# Editing a nanobody against a Muriicola DUF541 protein

A helix-borne methionine, with aspartates and serines nearby, marks the site studied here on a DUF541 domain-containing protein from Muriicola. The binder is a 113-residue nanobody. Every structure and binding outcome below is computed, not measured.

Target sequence: MRTLTILLAFLFIAGCRVGSTQIQNPPKTIMLKSVGEIETLPNMASFRANLSCVESTVLAAKECLVVKSNALTDQLKGFGIAPKDILTTNVELNKKYRWDNGEQVFIGYESSTSIVVTVRSMDSLPMIYSTLLENENLNLGGLSYSHSDINGLENKAYLDALSKANALADELLSQLPETEKAISRISNVTPEVSFPVNDMQRNSVMNLEMDMKQGGDIAVNTGTLKVRALLYVEYQIR

Starting nanobody: DVQLQASGGGSVQAGGSLRLSCVASQNLSRFGIVGWYRQVPGSQRERVALIGGGKTLYAGSVEGRFTISRDNAKNSIYLQMNNLKPEDSAVYYCRAMGEGDYWGQGTQVTVSS

Predicted complex (target, then binder):
Amino acid sequence: MRTLTILLAFLFIAGCRVGSTQIQNPPKTIMLKSVGEIETLPNMASFRANLSCVESTVLAAKECLVVKSNALTDQLKGFGIAPKDILTTNVELNKKYRWDNGEQVFIGYESSTSIVVTVRSMDSLPMIYSTLLENENLNLGGLSYSHSDINGLENKAYLDALSKANALADELLSQLPETEKAISRISNVTPEVSFPVNDMQRNSVMNLEMDMKQGGDIAVNTGTLKVRALLYVEYQIR
Amino acid sequence: DVQLQASGGGSVQAGGSLRLSCVASQNLSRFGIVGWYRQVPGSQRERVALIGGGKTLYAGSVEGRFTISRDNAKNSIYLQMNNLKPEDSAVYYCRAMGEGDYWGQGTQVTVSS
């Protein structure tokens, strides 16, 4: 009776094992972290152009700003800059005062606007920016560099990460009894994008204007931009 | 809408000169920046010279040898190329930037040593 009960318990255990057709040892796996990186030159630049007027009346300040804004827009069109690349970001009109002998003196109404300009031709950028620096109606901000196909660069960074992971997996297999690999999982993290920094601002531009007065062209030298992508790649090995 | 017709290319020995011309089908004065580019097969197209905003801009490799000019009355862009070198051999393209971005068909320049 005791031996028959033990045999039935073993049959139940065996039956549960057979009932689970997926009961096998898990496949041997390796998990690799890889970083893909693409380094390229920026192909676009942007800058801020600030316009202002000070006039004795609100209407005169507004009309002055409209004239200056339209003149700038026409100049930008003449450089081949499309309307979609000219963005008005802020329009303000405020009373303006100066401090004089311990008193605040009203001097007029100040109208102002800020326009972001995108240049898609890096080869023409030095001429465009240096010409606008001579425009007395505006104050230029510094250059910011970018790229028109960030998504394409991100995809290339993912492919570089996968290539590196596969190469490392092959190197690891050369030191193991297992000889075959198959990818069982790929997961990613949002790519990191680093743009070159340019500190060429209006205040530092005073030195560039002096160079231009001496007959020099403005040189535009960019750094590189980097796009990094992270992959986790799991391989089944045997 | 705007067509640019480039001409004046050809073969010349090193040290020689050529003048490229580019004629626009419409009023050239509406283009704030005009210029010349060149391309060697298998390479990226490169800027040679631009004129606009009362300025000229040259590639370092051609400065002092090449002179860009424009004549809005004749709707024409010119590139005077002096003291030509074998490395100046390329297809030369004119470009006009303004209300649109337009390219000429190119003219071949070949400089033999």

Numbering runs sequentially along each chain, not by an antibody scheme, and edits always refer to the binder. At the start, binder I33 (CDR1) and L50 (CDR2) lie against that methionine, target M127. Binder K55 (CDR2) pairs with target E134, and R95 (CDR3) with target D123.

## 1. Mutant L57F+G98N

If L57F+G98N goes ahead, the starting design is predicted to be roughly matched as a binder. In CDR2, F57 rests on target D217 as leucine did. In CDR3, N98 turns a glancing contact into hydrogen bonds with target S124 and the F79 backbone. The pose shifts without clear gain, so the start remains the running best.

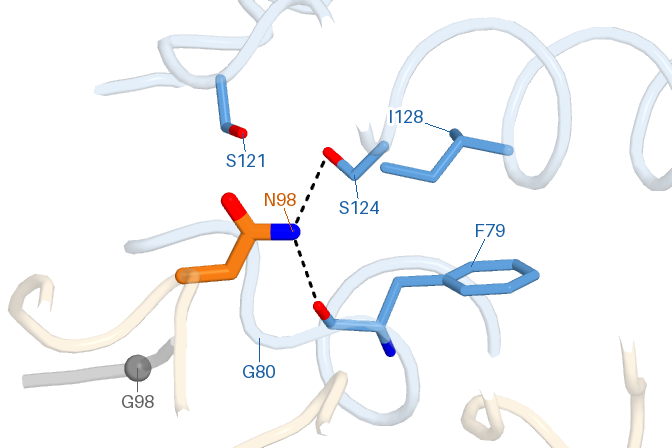
G98N near target F79, G80 and S124, with the old binder laid onto the new pose (old side chain gray, new orange, target blue). The close-ups each come from a single predicted structure, whose polar contacts are dashed; only those that persist from model to model count as bonds in the text.

## 2. Mutant I51V+K55E+G98A

In the I51V+K55E+G98A variant, predicted recognition is far poorer than in the running best, and no reliable pose emerges. Binder I51 and G98 only grazed the target, whereas K55 formed a salt bridge with target E134. Charge repulsion is a plausible, though untested, cause. The edits are dropped.

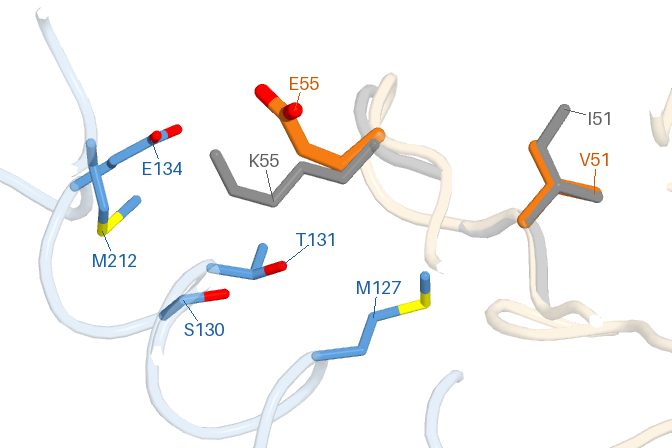
K55E and I51V near target M127 and E134, laid onto the earlier pose.

## 3. Mutant L57F+M97E+G98S

Once L57F+M97E+G98S is made, the modelled interaction stays about as strong. F57 adds contact with target M127. In CDR3, E97 trades methionine's packing for hydrogen bonds to target S121 and S124, while S98 merely brushes target G80. The serines seem to accept either kind of partner. Nothing carries forward.

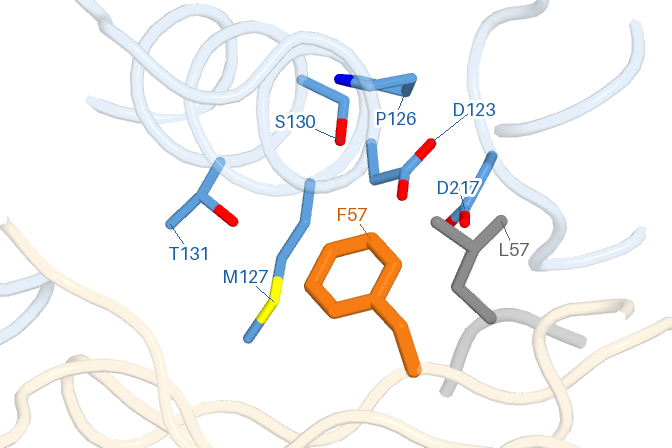
L57F beside target M127 and D217.

## 4. Mutant I51V+G52Y+L57D

So here's the deal with I51V+G52Y+L57D: predicted binding is far worse, with no dependable pose. Tyrosine may not fit where binder G52 skimmed target M127, and D57 brings an acid toward target D217. Neither suspect is isolated, and the running best stands.

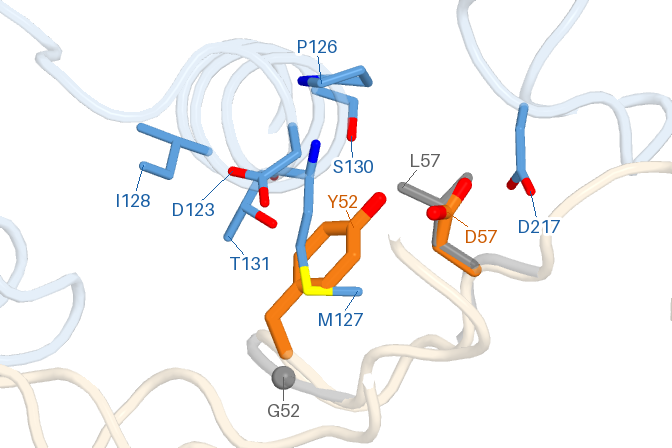
G52Y and L57D near target M127 and D217, laid onto the earlier pose.

## 5. Mutant V34A+K55R+L57D

If V34A+K55R+L57D goes ahead, the running best is expected to be about equalled. Binder position 34 makes no steady contact either way. D57 loses its contact with target D217, but the longer R55 bridges to it as well as to target E134, perhaps compensating. Aspartate at 57 is thus tolerable in this company. No edit is kept.

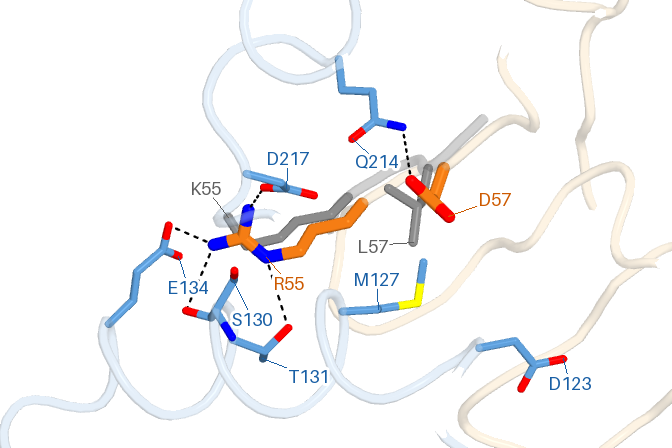
K55R and L57D near target E134 and D217.

## 6. Mutant R95Y+G98N

In the R95Y+G98N variant, predicted recognition improves over the running best. The pose shifts, and Y95 gives up the salt bridge to target D123, lying against that residue and hydrogen-bonding to target S121 and S124. Binder M97 gains contact with target G80 and S121, and framework Y37 bonds to the target D123 backbone.

N98 hardly reaches the target, so tyrosine, with its flat ring and hydroxyl, is the likelier contributor, though it is not tested alone. This becomes the running best.

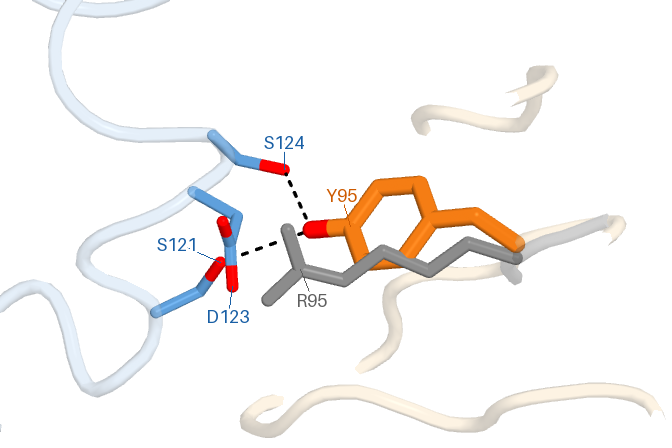
R95Y among target S121, D123 and S124, with the old binder laid onto the new pose.

## 7. Mutant G52R+Y95N+D101N

Once G52R+Y95N+D101N is made, the predicted interaction is badly undermined and no pose is trustworthy. The short N95 probably cannot span tyrosine's contacts, and binder G52 again receives a bulky replacement. N101 alters a CDR3 hydrogen-bond partner of target S121, and any relief of repulsion from target D123 fails to rescue the mutant. It is discarded.

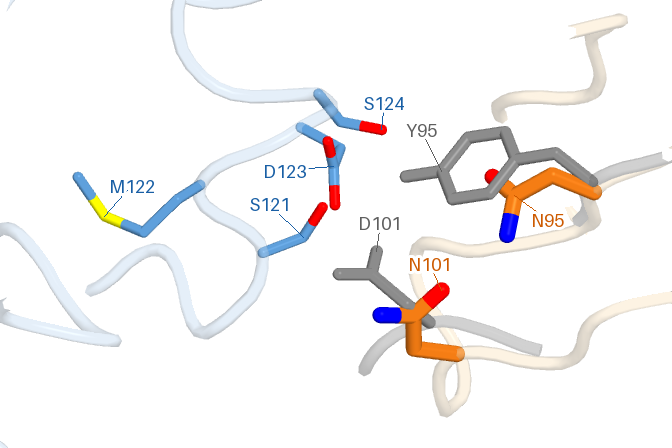
D101N and Y95N near target S121, D123 and S124, laid onto the earlier pose.

## 8. Mutant K55R+L57Q

With K55R+L57Q, the nanobody is predicted to bind about the same. R55 keeps the bridge to target E134, adds another to target D217 and hydrogen-bonds to target T131. Q57 retains leucine's packing and also bonds to target D217. These bonds may merely replace bonds to water. The running best is unchanged.

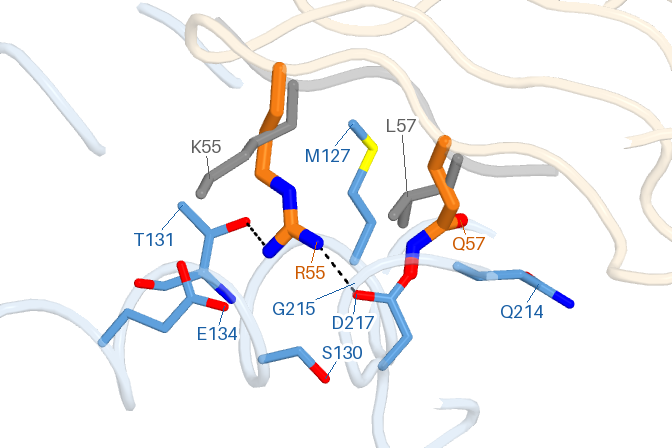
K55R and L57Q near target T131, E134 and D217.

## 9. Mutant L50M+G53P+L57F

If L50M+G53P+L57F goes ahead, the running best is predicted to be outperformed. M50 stays on target M127. P53 sits against target G78 and F79, where glycine made only faint contact, and may stiffen CDR2. F57 leaves target M127 to cover Q214, G215 and D217, while framework R47 gains a salt bridge to target D217.

Earlier mutants containing F57 were neutral, so the gain may need its partners or the shifted pose. All three edits join the running best.

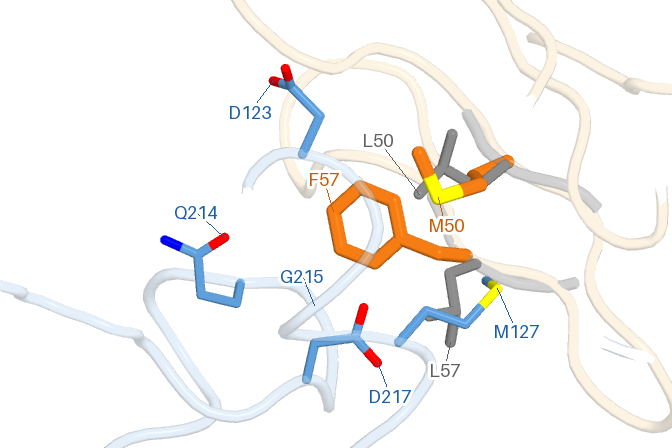
L57F and L50M near target M127, Q214, G215 and D217.

## 10. Mutant P53I+Y95R+N98D

In the P53I+Y95R+N98D variant, computed recognition is much poorer, without a credible pose. The edits remove proline's fit against target F79 and tyrosine's bonds to the target serines, and add an acid near target G80. R95 held a pose in the starting design, so arginine alone is an incomplete explanation. None is retained.

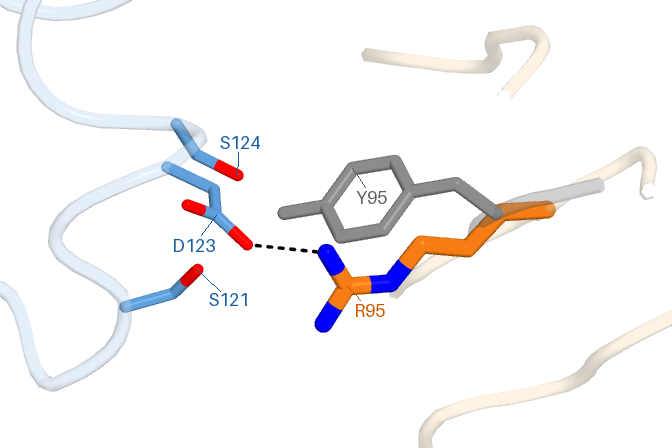
Y95R near target S121, D123 and S124.

## 11. Mutant G32L+F57V

Once G32L+F57V is made, the modelled interaction weakens sharply. In CDR1, L32 presses on target G78, which binder P53 no longer contacts. The smaller V57 loses target Q214 and G215. The salt bridges from binder K55 to target D217 and binder E99 to target K84 also vanish, suggesting a wider disturbance. The mutant is set aside.

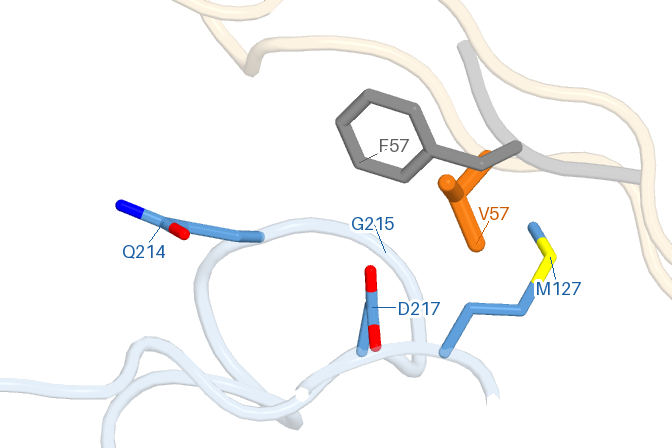
F57V near target M127, Q214, G215 and D217.

## 12. Mutant K55D+M97T+D101S

Here's the deal with K55D+M97T+D101S: expected binding is far worse, and no convincing pose forms. D55 places an acid where lysine paired with target E134 and D217, a likely source of repulsion. T97 and S101 also shorten side chains that touched target S121, so the cause may be shared. The running best holds.

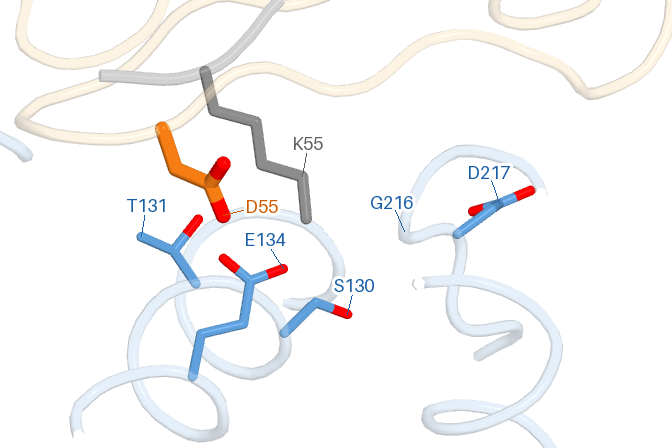
K55D near target E134 and D217.

## 13. Mutant K55R+F57L+E99I

If K55R+F57L+E99I goes ahead, the running best is predicted to remain the better binder. R55 keeps target E134 but loses D217, and L57 retreats to target M127. I99 preserves the backbone hydrogen bond to target G80 but cannot pair with target K84. R55 was tolerated before, which points tentatively to the other edits. All are dropped.

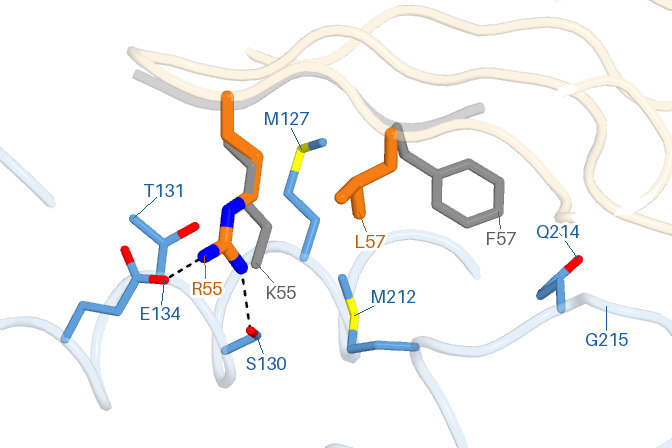
K55R and F57L near target M127, S130 and E134.

## 14. Mutant K55S+F57Y

In the K55S+F57Y variant, predicted recognition about equals that of the running best. S55 gives up its salt bridges, instead touching target M127 and hydrogen-bonding to target T131. Y57 keeps only target D217. The contacts do not explain why this costs so little, but positive charge at binder position 55 appears dispensable here. Neither edit is adopted.

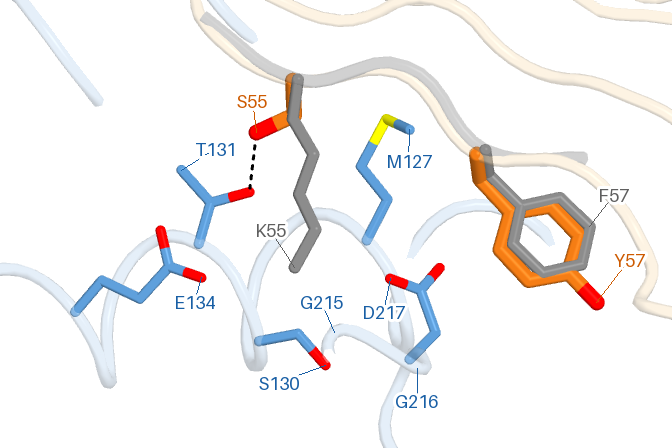
F57Y and K55S near target M127, T131 and D217.

## 15. Mutant M97A+N98S+E99G

Once M97A+N98S+E99G is made, the predicted interaction is greatly weakened. A97 is too short to keep methionine's packing, and S98 stays peripheral. G99 retains the backbone bond to target G80 but loses target A82 and K84. Binder Y95 and D101 also lose their bonds to target S121, suggesting that CDR3 settles differently despite new bonds to the target backbone. These edits are not kept.

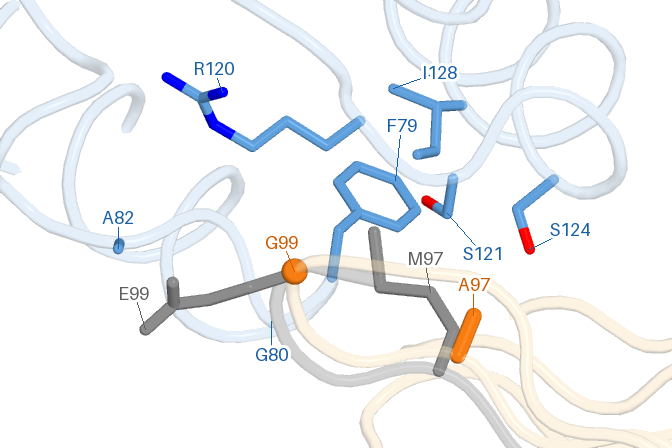
E99G and M97A near target G80, A82, S121 and S124.

## The resulting design

The overall best is mutant 9, carrying L50M+G53P+L57F+R95Y+G98N. It is predicted to bind far better than the start, with moderate confidence in the modelled interface.

Final sequence: DVQLQASGGGSVQAGGSLRLSCVASQNLSRFGIVGWYRQVPGSQRERVAMIGPGKTFYAGSVEGRFTISRDNAKNSIYLQMNNLKPEDSAVYYCYAMNEGDYWGQGTQVTVSS

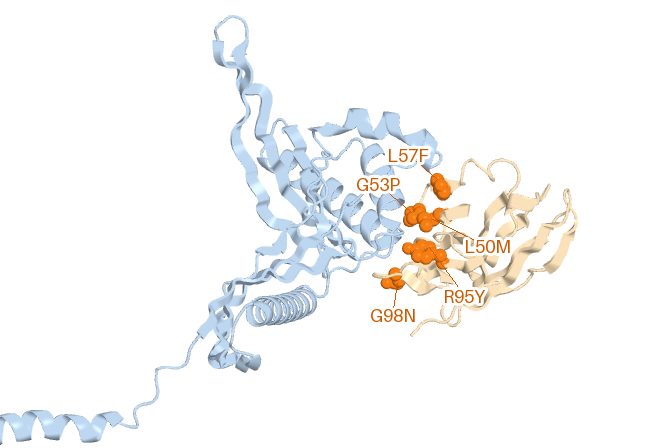
The final complex, target pale blue and binder pale orange, with side chains that differ from the start as orange spheres.

## What this target wants

The predictions favor nonpolar cover for target F79, M127 and I128, supplied by binder I33, M50 and P53, and an aromatic at 57 beside target D217. Around target S121, D123 and S124, they favor tyrosine at 95 and a long side chain at 97, supported by binder Y37, D101 and W103. Binder E99 complements target K84, and binder R47 complements target D217. Position 55 accepts lysine, arginine or, alongside Y57, serine.

They disfavor acids at binder position 55, bulk at 32 or 52, and trimming or neutralizing 99, as well as short side chains at 95 and 97. Each of these inferences comes from combined edits, so no single substitution is proven responsible.